# Reading an Interface Through Its Swaps: A Minibinder on Cytidine Deaminase

The target is cytidine deaminase from Saccharomycetaceae.

Target sequence: MEDSELELLRQGCLAAKDVSYSPYSRYRVGCCILVRDGERVIKVTGANVENASYGGTICAERVAITKAMTTVETRDPSQWVALGIMGDSLQDCISPCGICRQVIREFVNPKTGQVPIVMFNGDGSNYKKVSLEEILPMSFGPESLAL

Starting binder sequence: GSIVYEVLYALKEQVLNNFSDEQIDQAADKFLDMIRIEKEYDEENDEYELTENLVKDMMLSAIRQAARENGLEVDDEVEYVLDDYVEELYEEFQ

Modelled complex:
Amino acid sequence: MEDSELELLRQGCLAAKDVSYSPYSRYRVGCCILVRDGERVIKVTGANVENASYGGTICAERVAITKAMTTVETRDPSQWVALGIMGDSLQDCISPCGICRQVIREFVNPKTGQVPIVMFNGDGSNYKKVSLEEILPMSFGPESLAL
Amino acid sequence: GSIVYEVLYALKEQVLNNFSDEQIDQAADKFLDMIRIEKEYDEENDEYELTENLVKDMMLSAIRQAARENGLEVDDEVEYVLDDYVEELYEEFQ
């Protein structure tokens, strides 16, 4: 992953966090997916949108993924370069919750491609970079349904 | 004399007195790289994502990255002291 790509992820996550709707937890999360569009990379961002009925809450990753699959012309997950996620804690690098790991898995096959997941602390001054296999090992995916 | 260095030296005097001049330069370089990359992206994509809050967050991130690389602590009050300078800093890059 290029240094400029890491910087775009950081900046995308920072900007996404600002538009979070999180009145119940008061914990903002931003997500940025870098998508290759020809010779350039674009930022597709999402923030968590909470709901008074907690089951209706949509995490930042799902918002970003939904936008990447429905609002950009390059609707091809094979063009995803990296995924960044950022919460509010300066001490800790946020991890995707288990549901969001499985949602990412629909579009990222760890056996056929590499989409690094970059987990930032709350201002992006620190991060950890992992693969989906590391955080969701031996995962169920679309190929498990194919015959 | 750029506004970025004026702001960082004002912070050095008030809340970052544990930073050397070289470490202030490192934070400035990181911040300016962040600004450059965002402005290049905005220009290529006809977007306007640079806000006062993003500029503030980018400066704080640059300071903390420089601190981490040098084994320095950052006073939590830096965020509040920086608030006095954010508008001026933001206007520089409009």
């Amino acid at each position: 992953m290029e240094d400029s790509e890491l910087e775009l992820l950081r900046q995308g996550c920072l900007a996404a966090k600002d538009v979070s709707y999180s009145p119940y937890s008061r914990y903002r999360v931003g997500c940025c997916i870098l998508v290759r569009d020809g010779e350039r990379v674009i930022k597709v961002t999402g923030a968590n949108v909470e709901n008074a009925s907690y089951g209706g809450t949509i995490c930042a990753e799902r918002v970003a993924i939904t936008k990447a699959m429905t609002t950009v012309e390059t609707r091809d997950p094979s063009q995803w370069v990296a995924l960044g996620i950022m919460g509010d804690s300066l001490q800790d690098c946020i991890s995707p919750c288990g549901i969001c790991r499985q949602v990412i898995r629909e579009f990222v096959n760890p056996k056929t491609g590499q989409v690094p997941i970059v987990m930032f602390n709350g201002d992006g001054s620190n991060y950890k970079k992992v693969s989906l296999e590391e955080i969701l090992p031996m995962s169920f995916g679309p190929e498990s349904l194919a015959l | 004399g750029s506004i970025v260095y004026e702001v960082l030296y004002a912070l050095k005097e008030q809340v970052l007195n544990n930073f050397s001049d070289e470490q202030i330069d490192q934070a400035a370089d990181k911040f300016l790289d962040m600004i450059r990359i965002e402005k290049e992206y905005d220009e290529e994509n006809d977007e306007y994502e640079l806000t006062e809050n993003l500029v503030k967050d980018m400066m704080l991130s640059a300071i903390r990255q420089a601190a981490r690389e040098n084994g320095l602590e950052v006073d939590d009050e830096v965020e509040y002291v920086l608030d006095d300078y954010v508008e001026e800093l933001y206007e520089e890059f409009q």

Every structure here is modelled, and every effect on binding comes from a structure prediction model's rating of the interface, not from a measurement.

## Helix 2, facing the target's first helix and a strand

The first mutant has four swaps: arginine in place of Glu38, valine in place of Tyr41, arginine in place of Leu60 and proline in place of Arg68. In the binder's helix 2, Glu38 forms a salt bridge with the target's Lys43, while Tyr41 lies against the target's Leu8, Ile42 and Lys43 and hydrogen-bonds to the backbone of Lys43. In helix 3, Leu60 sits at the edge of the target's Asp123 and Arg68 rests on its Asn126. Relative to the working design, the four swaps together seem to strongly disfavor complex formation, by prediction. The model offers no trustworthy placement, so there are no new contacts to read. One likely contributor is charge: arginine at 38 would bring a positive side chain to a positive lysine. The working design is unchanged.

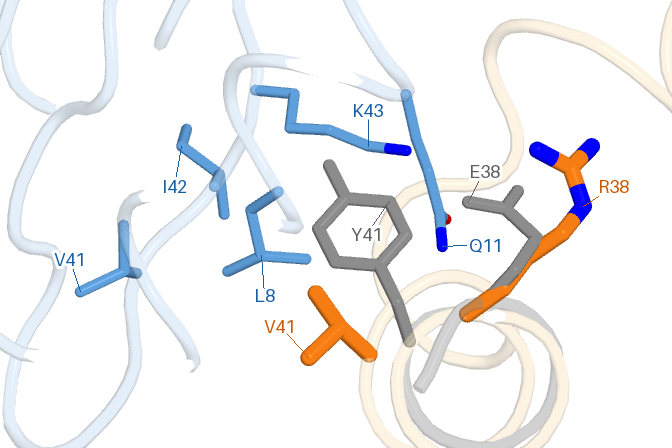
Close-up of valine in place of Tyr41 and arginine in place of Glu38, with the target's Leu8, Gln11, Val41, Ile42 and Lys43; old side chains are gray, new ones orange and target residues blue. Dashes in these pictures mark polar contacts in a single prediction; the text follows the consensus of the predictions, so the two can differ.

The next mutant puts serine in place of Met34 and glutamine in place of Glu44, both in helix 2. Met34 covers the target's Glu7, and its backbone hydrogen-bonds to the target's Gln11. Glu44 uses its own backbone to hydrogen-bond to the target's Arg40. The predicted outcome of the pair is a gain in binding to the target, so both swaps enter the working design. Ser34 keeps the earlier contacts and adds a side-chain hydrogen bond to Glu7; Gln44 now only grazes Arg40. A small polar serine probably suits a charged glutamate better than methionine does, though the pair is not separated.

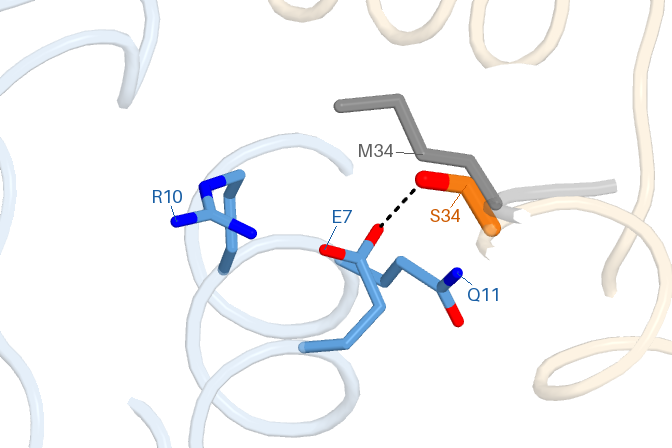
Close-up of serine in place of Met34, with the target's Glu7, Arg10 and Gln11.

Four swaps follow: phenylalanine in place of Glu38, serine in place of Asn53, glycine in place of Asp57 and aspartate in place of Glu79. Glu38 holds its salt bridge to the target's Lys43. In helix 3, Asn53 hydrogen-bonds to the target's Asp18, and Asp57 touches Leu14 while sitting near Asp18, which has the same charge. Glu79, in helix 4, has no steady target contact. Judged against the working design, the set confers improved predicted binding, and all four swaps are kept. Phe38 now lies on the target's Gln11, Ser53 keeps the bond to Asp18, and Gly57 makes only slight contact. Removing the repulsion between two aspartates may help, but the credit belongs to the set.

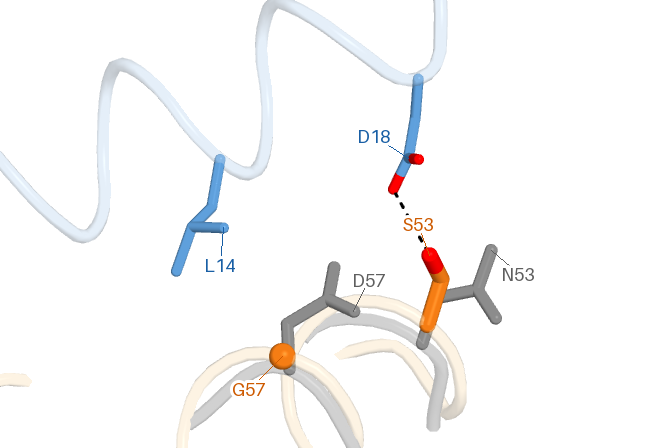
Close-up of glycine in place of Asp57 and serine in place of Asn53, with the target's Leu14 and Asp18.

Now phenylalanine replaces Tyr41 and lysine replaces Ser53. Tyr41 still spans the target's Leu8, Ile42 and Lys43 and bonds to the Lys43 backbone; Ser53 still bonds to Asp18. For this mutant, the predicted affinity shows a large loss, and the working design stands. Phe41 keeps only Leu8, while Lys53 lies against Asp18 without a hydrogen bond. The binder's Tyr48 picks up the target's Lys43 and Thr45, evidently without making up the difference. Phenylalanine is aromatic but has no hydroxyl, so it cannot replace tyrosine's hydrogen bond, which may explain part of the loss.

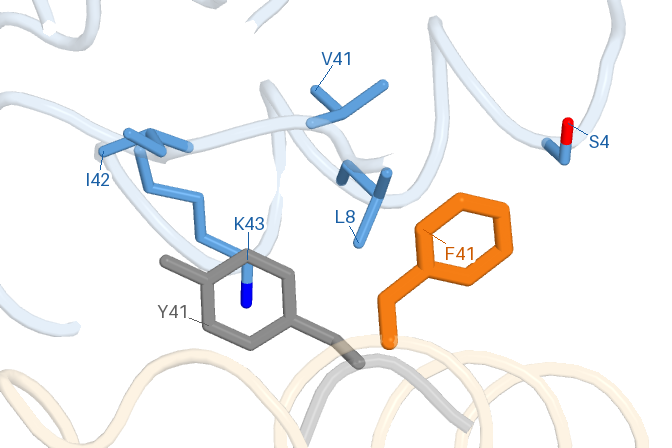
Close-up of phenylalanine in place of Tyr41, with the target's Ser4, Leu8, Val41, Ile42 and Lys43.

## The loop after helix 2, and both helices beside it

This mutant has glutamine in place of Asp42, glutamate in place of Tyr48 and arginine in place of Gln65. Neither Asp42, in helix 2, nor Tyr48, in the following loop, has a steady target contact in the working design. Gln65, in helix 3, rests on the target's Ser125. Relative to the working design, the three swaps together seem to favor complex formation, by prediction, and they are carried forward. Glu48 forms a salt bridge with the target's Lys43, a natural pairing of opposite charges and a plausible source of the gain. Arg65 reaches both Ser125 and Arg10, despite sharing Arg10's charge. Gln42 still touches nothing steadily.

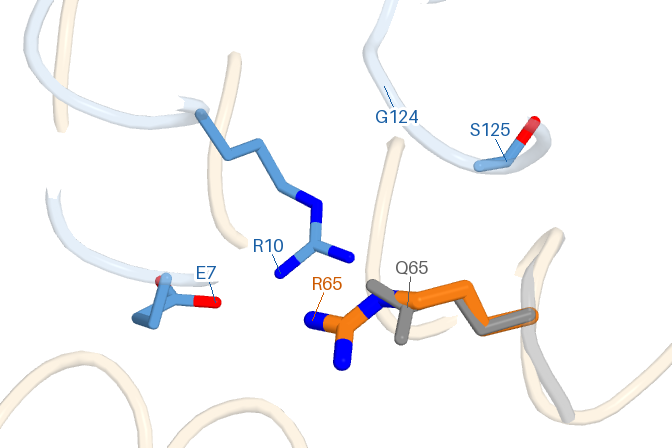
Close-up of arginine in place of Gln65, with the target's Glu7, Arg10, Gly124 and Ser125.

Next come lysine in place of Ile37, lysine in place of Tyr41, leucine in place of Gln44 and leucine in place of Asn45. Ile37 covers the target's Ser4, Glu7 and Leu8; Tyr41 has its usual contacts; Gln44 lies on Arg40 and bonds to it through its backbone; and Asn45, in the loop, hydrogen-bonds to Arg40. The predicted outcome is a large loss of binding to the target, and the working design stays. Again the model gives no reliable pose. Lysine at 41 would probably face like charge at the target's Lys43, but four swaps at once leave the cause open.

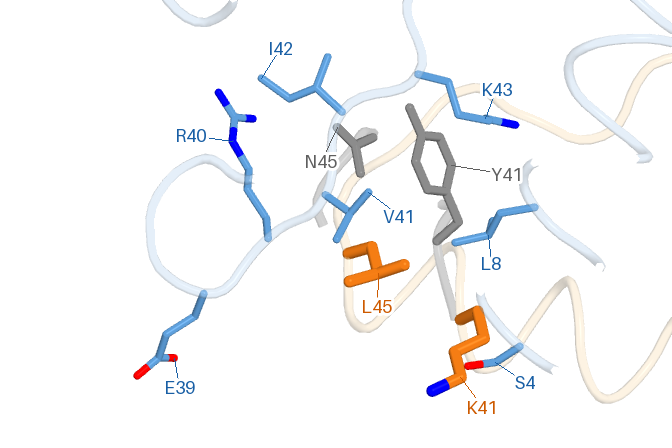
Close-up of lysine in place of Tyr41 and leucine in place of Asn45, with the target's Ser4, Leu8, Glu39, Arg40, Val41, Ile42 and Lys43.

Here valine replaces Ile37, which covers Ser4, Glu7 and Leu8, and proline replaces Arg65, which lies on Arg10 and Ser125. Judged against the working design, this mutant confers much diminished predicted binding and is set aside. Val37 keeps Glu7 and Leu8 but loses Ser4. Pro65 has no steady target contact, and the nearby hydrogen bonds from Ser61 to the Asp123 backbone and from Arg68 to the Ser125 backbone vanish. Proline fits poorly within a helix, which may account for the wider damage.

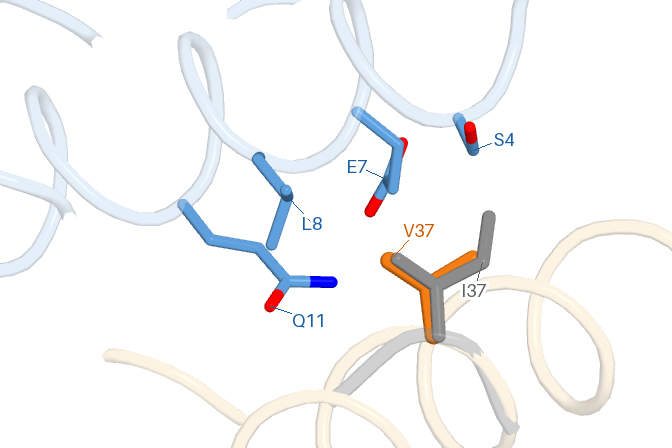
Close-up of valine in place of Ile37, with the target's Ser4, Glu7, Leu8 and Gln11.

The following mutant carries methionine in place of Phe38 and aspartate in place of Met58. Both original residues, one in helix 2 and one in helix 3, lie against the target's Gln11. For this pair, the predicted affinity shows a large loss, and the working design is retained. Met38 keeps its contact with Gln11. Asp58 gains a hydrogen bond to Gln11 but comes close to Glu7, and this meeting of two negative charges is a likely problem. The binder also loses the Glu48 salt bridge to Lys43 and the Gln44 backbone bond to Arg40.

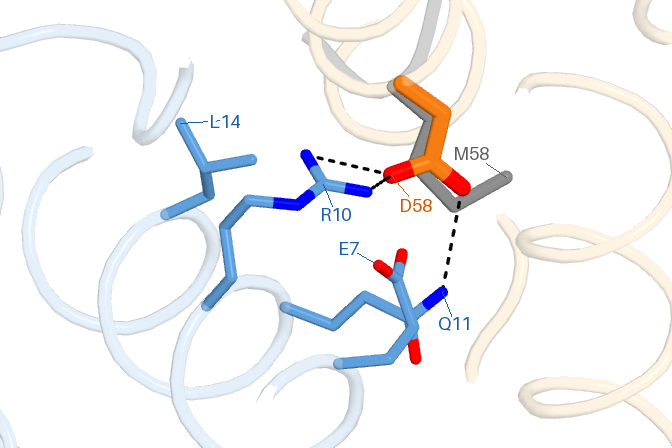
Close-up of aspartate in place of Met58, with the target's Glu7, Arg10, Gln11 and Leu14.

## Position 41 and its partners

Tryptophan now stands in place of Tyr41, leucine in place of Met58 and valine in place of Arg68. Tyr41 and Met58 have the contacts already described; Arg68 rests on Asn126 and hydrogen-bonds to the Ser125 backbone. Relative to the working design, the trio seems to disfavor complex formation, by prediction, and is not adopted. Trp41 keeps Leu8 and Lys43 but loses Ile42, and its hydrogen bond moves to the Val41 backbone. Leu58 still meets Gln11. Val68 touches nothing steadily, perhaps because it is short and nonpolar where arginine is long and polar.

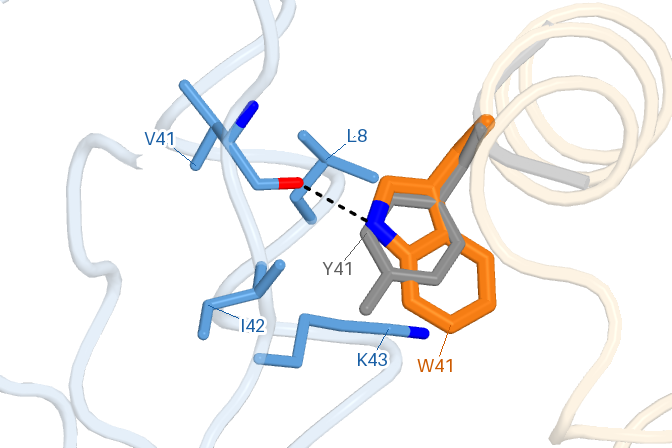
Close-up of tryptophan in place of Tyr41, with the target's Leu8, Val41, Ile42 and Lys43.

The next four swaps are glutamate in place of Tyr41, glutamine in place of Glu48, tryptophan in place of Arg64 and glutamine in place of Arg65. In the working design, Glu48 pairs with Lys43, Arg64 touches Leu90 and pairs with Asp123, and Arg65 lies on Arg10 and Ser125. The predicted outcome is a large loss of binding, and the working design remains. Glu41 touches Leu8 and Lys43 without tyrosine's hydrogen bond, Gln48 replaces a salt bridge with a hydrogen bond, Trp64 reaches only Ser125, and Gln65 hardly meets Arg10. Uncharged tryptophan cannot pair with Asp123, one plausible part of the cost.

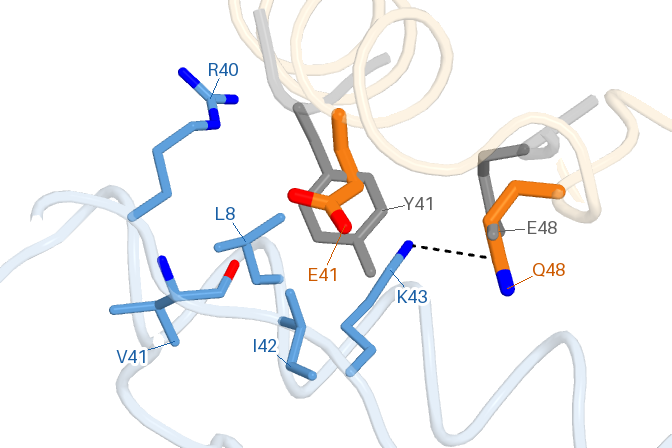
Close-up of glutamate in place of Tyr41 and glutamine in place of Glu48, with the target's Leu8, Arg40, Val41, Ile42 and Lys43.

Then arginine replaces Tyr41, isoleucine replaces Glu48 and histidine replaces Arg68, altering the tyrosine contacts, the Lys43 salt bridge and the contacts with Ser125 and Asn126. Judged against the working design, the mutant confers much diminished predicted binding and goes no further. No dependable pose emerges. The charge balance near Lys43 probably suffers, since a positive residue arrives as a negative one leaves.

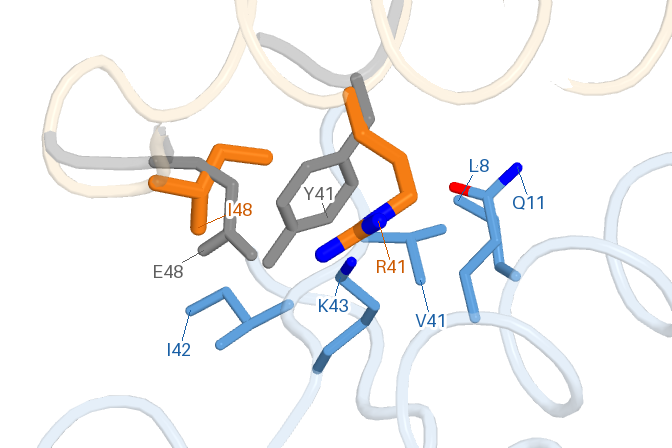
Close-up of arginine in place of Tyr41 and isoleucine in place of Glu48, with the variant laid onto the earlier design's pose and the target's Leu8, Gln11, Val41, Ile42 and Lys43.

A quieter pair puts glutamate in place of Gln44, which lies on Arg40 and bonds to it through its backbone, and asparagine in place of Ser53, which hydrogen-bonds to Asp18. For this mutant, the predicted affinity is at parity, so the working design is kept. Glu44 repeats both of glutamine's contacts, as a side chain of similar size might. Asn53 lies against Asp18 but loses the hydrogen bond.

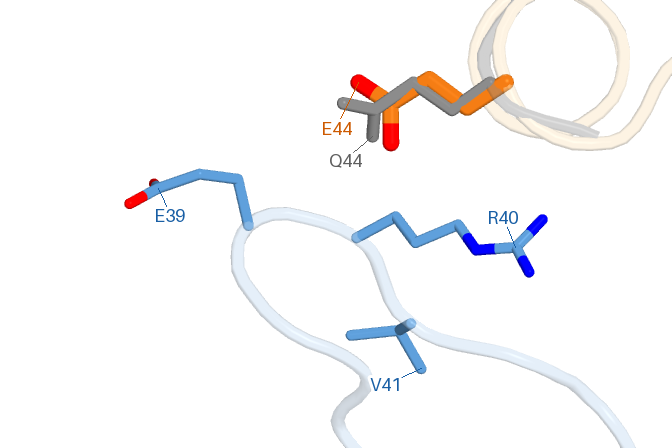
Close-up of glutamate in place of Gln44, with the target's Glu39, Arg40 and Val41.

## Helix 3, along its length

This mutant has tryptophan in place of Phe38, glutamine in place of Glu48 and glycine in place of Leu54. Phe38 meets Gln11, Glu48 pairs with Lys43, and Leu54, in helix 3, covers Gln11 and Leu14. Relative to the working design, these swaps seem to strongly disfavor complex formation, by prediction, and they are dropped. Trp38 still meets Gln11, but Gln48 and Gly54 have no steady contact. Glycine has no side chain to cover Leu14, a likely share of the loss.

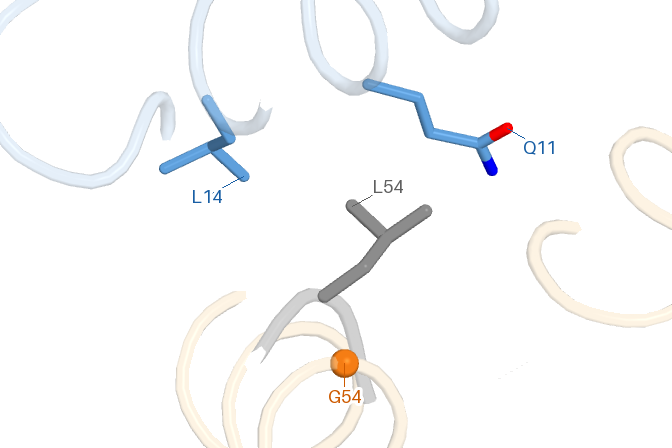
Close-up of glycine in place of Leu54, with the target's Gln11 and Leu14.

Next, serine replaces Asn45, arginine replaces Ser53 and lysine replaces Arg64. These positions hold the hydrogen bonds to Arg40 and Asp18, and the Asp123 salt bridge with its neighboring Leu90 contact. The predicted outcome is a loss of binding to the target, and the working design stays. Arg53 gains a salt bridge with Asp18, and Lys64 keeps the one with Asp123 while losing Leu90. Ser45 no longer holds Arg40, perhaps because its side chain is shorter. An added salt bridge does not rescue the set.

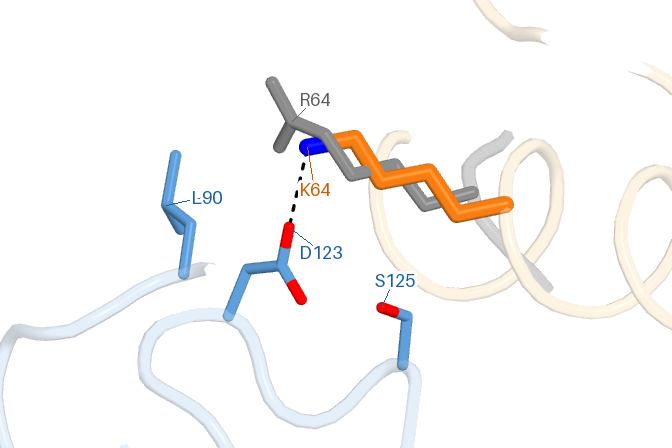
Close-up of lysine in place of Arg64, with the target's Leu90, Asp123 and Ser125.

The last mutant has aspartate in place of Asn45, arginine in place of Leu54 and glutamate in place of Arg65. The originals bond to Arg40, cover Gln11 and Leu14, and lie on Arg10 and Ser125. Judged against the working design, it confers much diminished predicted binding and is rejected. Asp45 has no steady contact, Arg54 only skims Gln11 and Ala15, and Glu65 keeps Ser125 but not Arg10. Putting a charged side chain where leucine covers Leu14 is a plausible fault.

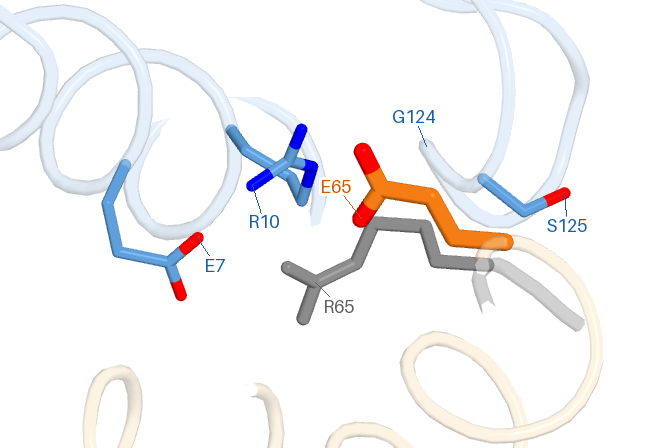
Close-up of glutamate in place of Arg65, with the target's Glu7, Arg10, Gly124 and Ser125.

The best design is therefore the one carrying the serine 34, phenylalanine 38, glutamine 42, glutamine 44, glutamate 48, serine 53, glycine 57, arginine 65 and aspartate 79 swaps. It is predicted to bind far better than the start.

Final binder sequence: GSIVYEVLYALKEQVLNNFSDEQIDQAADKFLDSIRIFKEYQEQNDEEELTESLVKGMMLSAIRRAARENGLEVDDEVDYVLDDYVEELYEEFQ

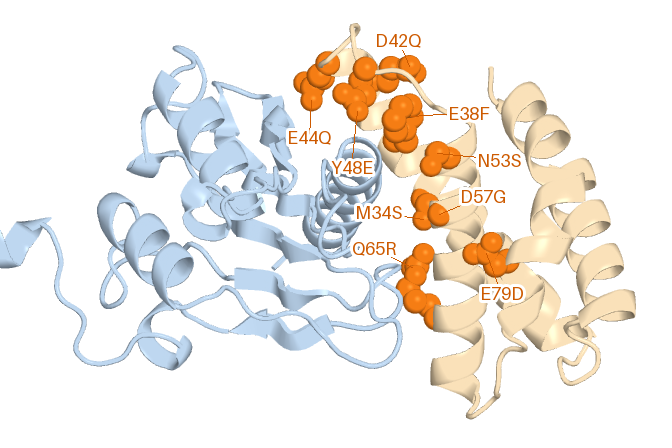
The whole final complex, with the target in pale blue, the binder in pale orange and the side chains that differ from the start as orange spheres.

## What this target wants from a binder

The predictions favor tyrosine at 41, an aromatic with a hydroxyl for the strand at Ile42 and Lys43. Valine, phenylalanine, lysine, tryptophan, glutamate and arginine all appear in weaker mutants, though always with other swaps. Nearby, they favor a negative residue at 48 for Lys43, asparagine at 45 for Arg40, and either glutamine or glutamate at 44.

Against the target's first helix, the favored pattern is a small polar residue at 34, isoleucine at 37, phenylalanine at 38, leucine at 54 and methionine at 58. Position 53 accepts serine or asparagine. Farther along helix 3, arginines at 64, 65 and 68 serve Asp123, Ser125 and Asn126; at 65, the benefit comes despite nearby Arg10.

The predictions advise against positive charge facing Lys43, negative charge near Glu7 or Asp18, proline within helix 3, and glycine or arginine at 54. Because these swaps came in groups, each is a guide to what to test alone, not a settled rule.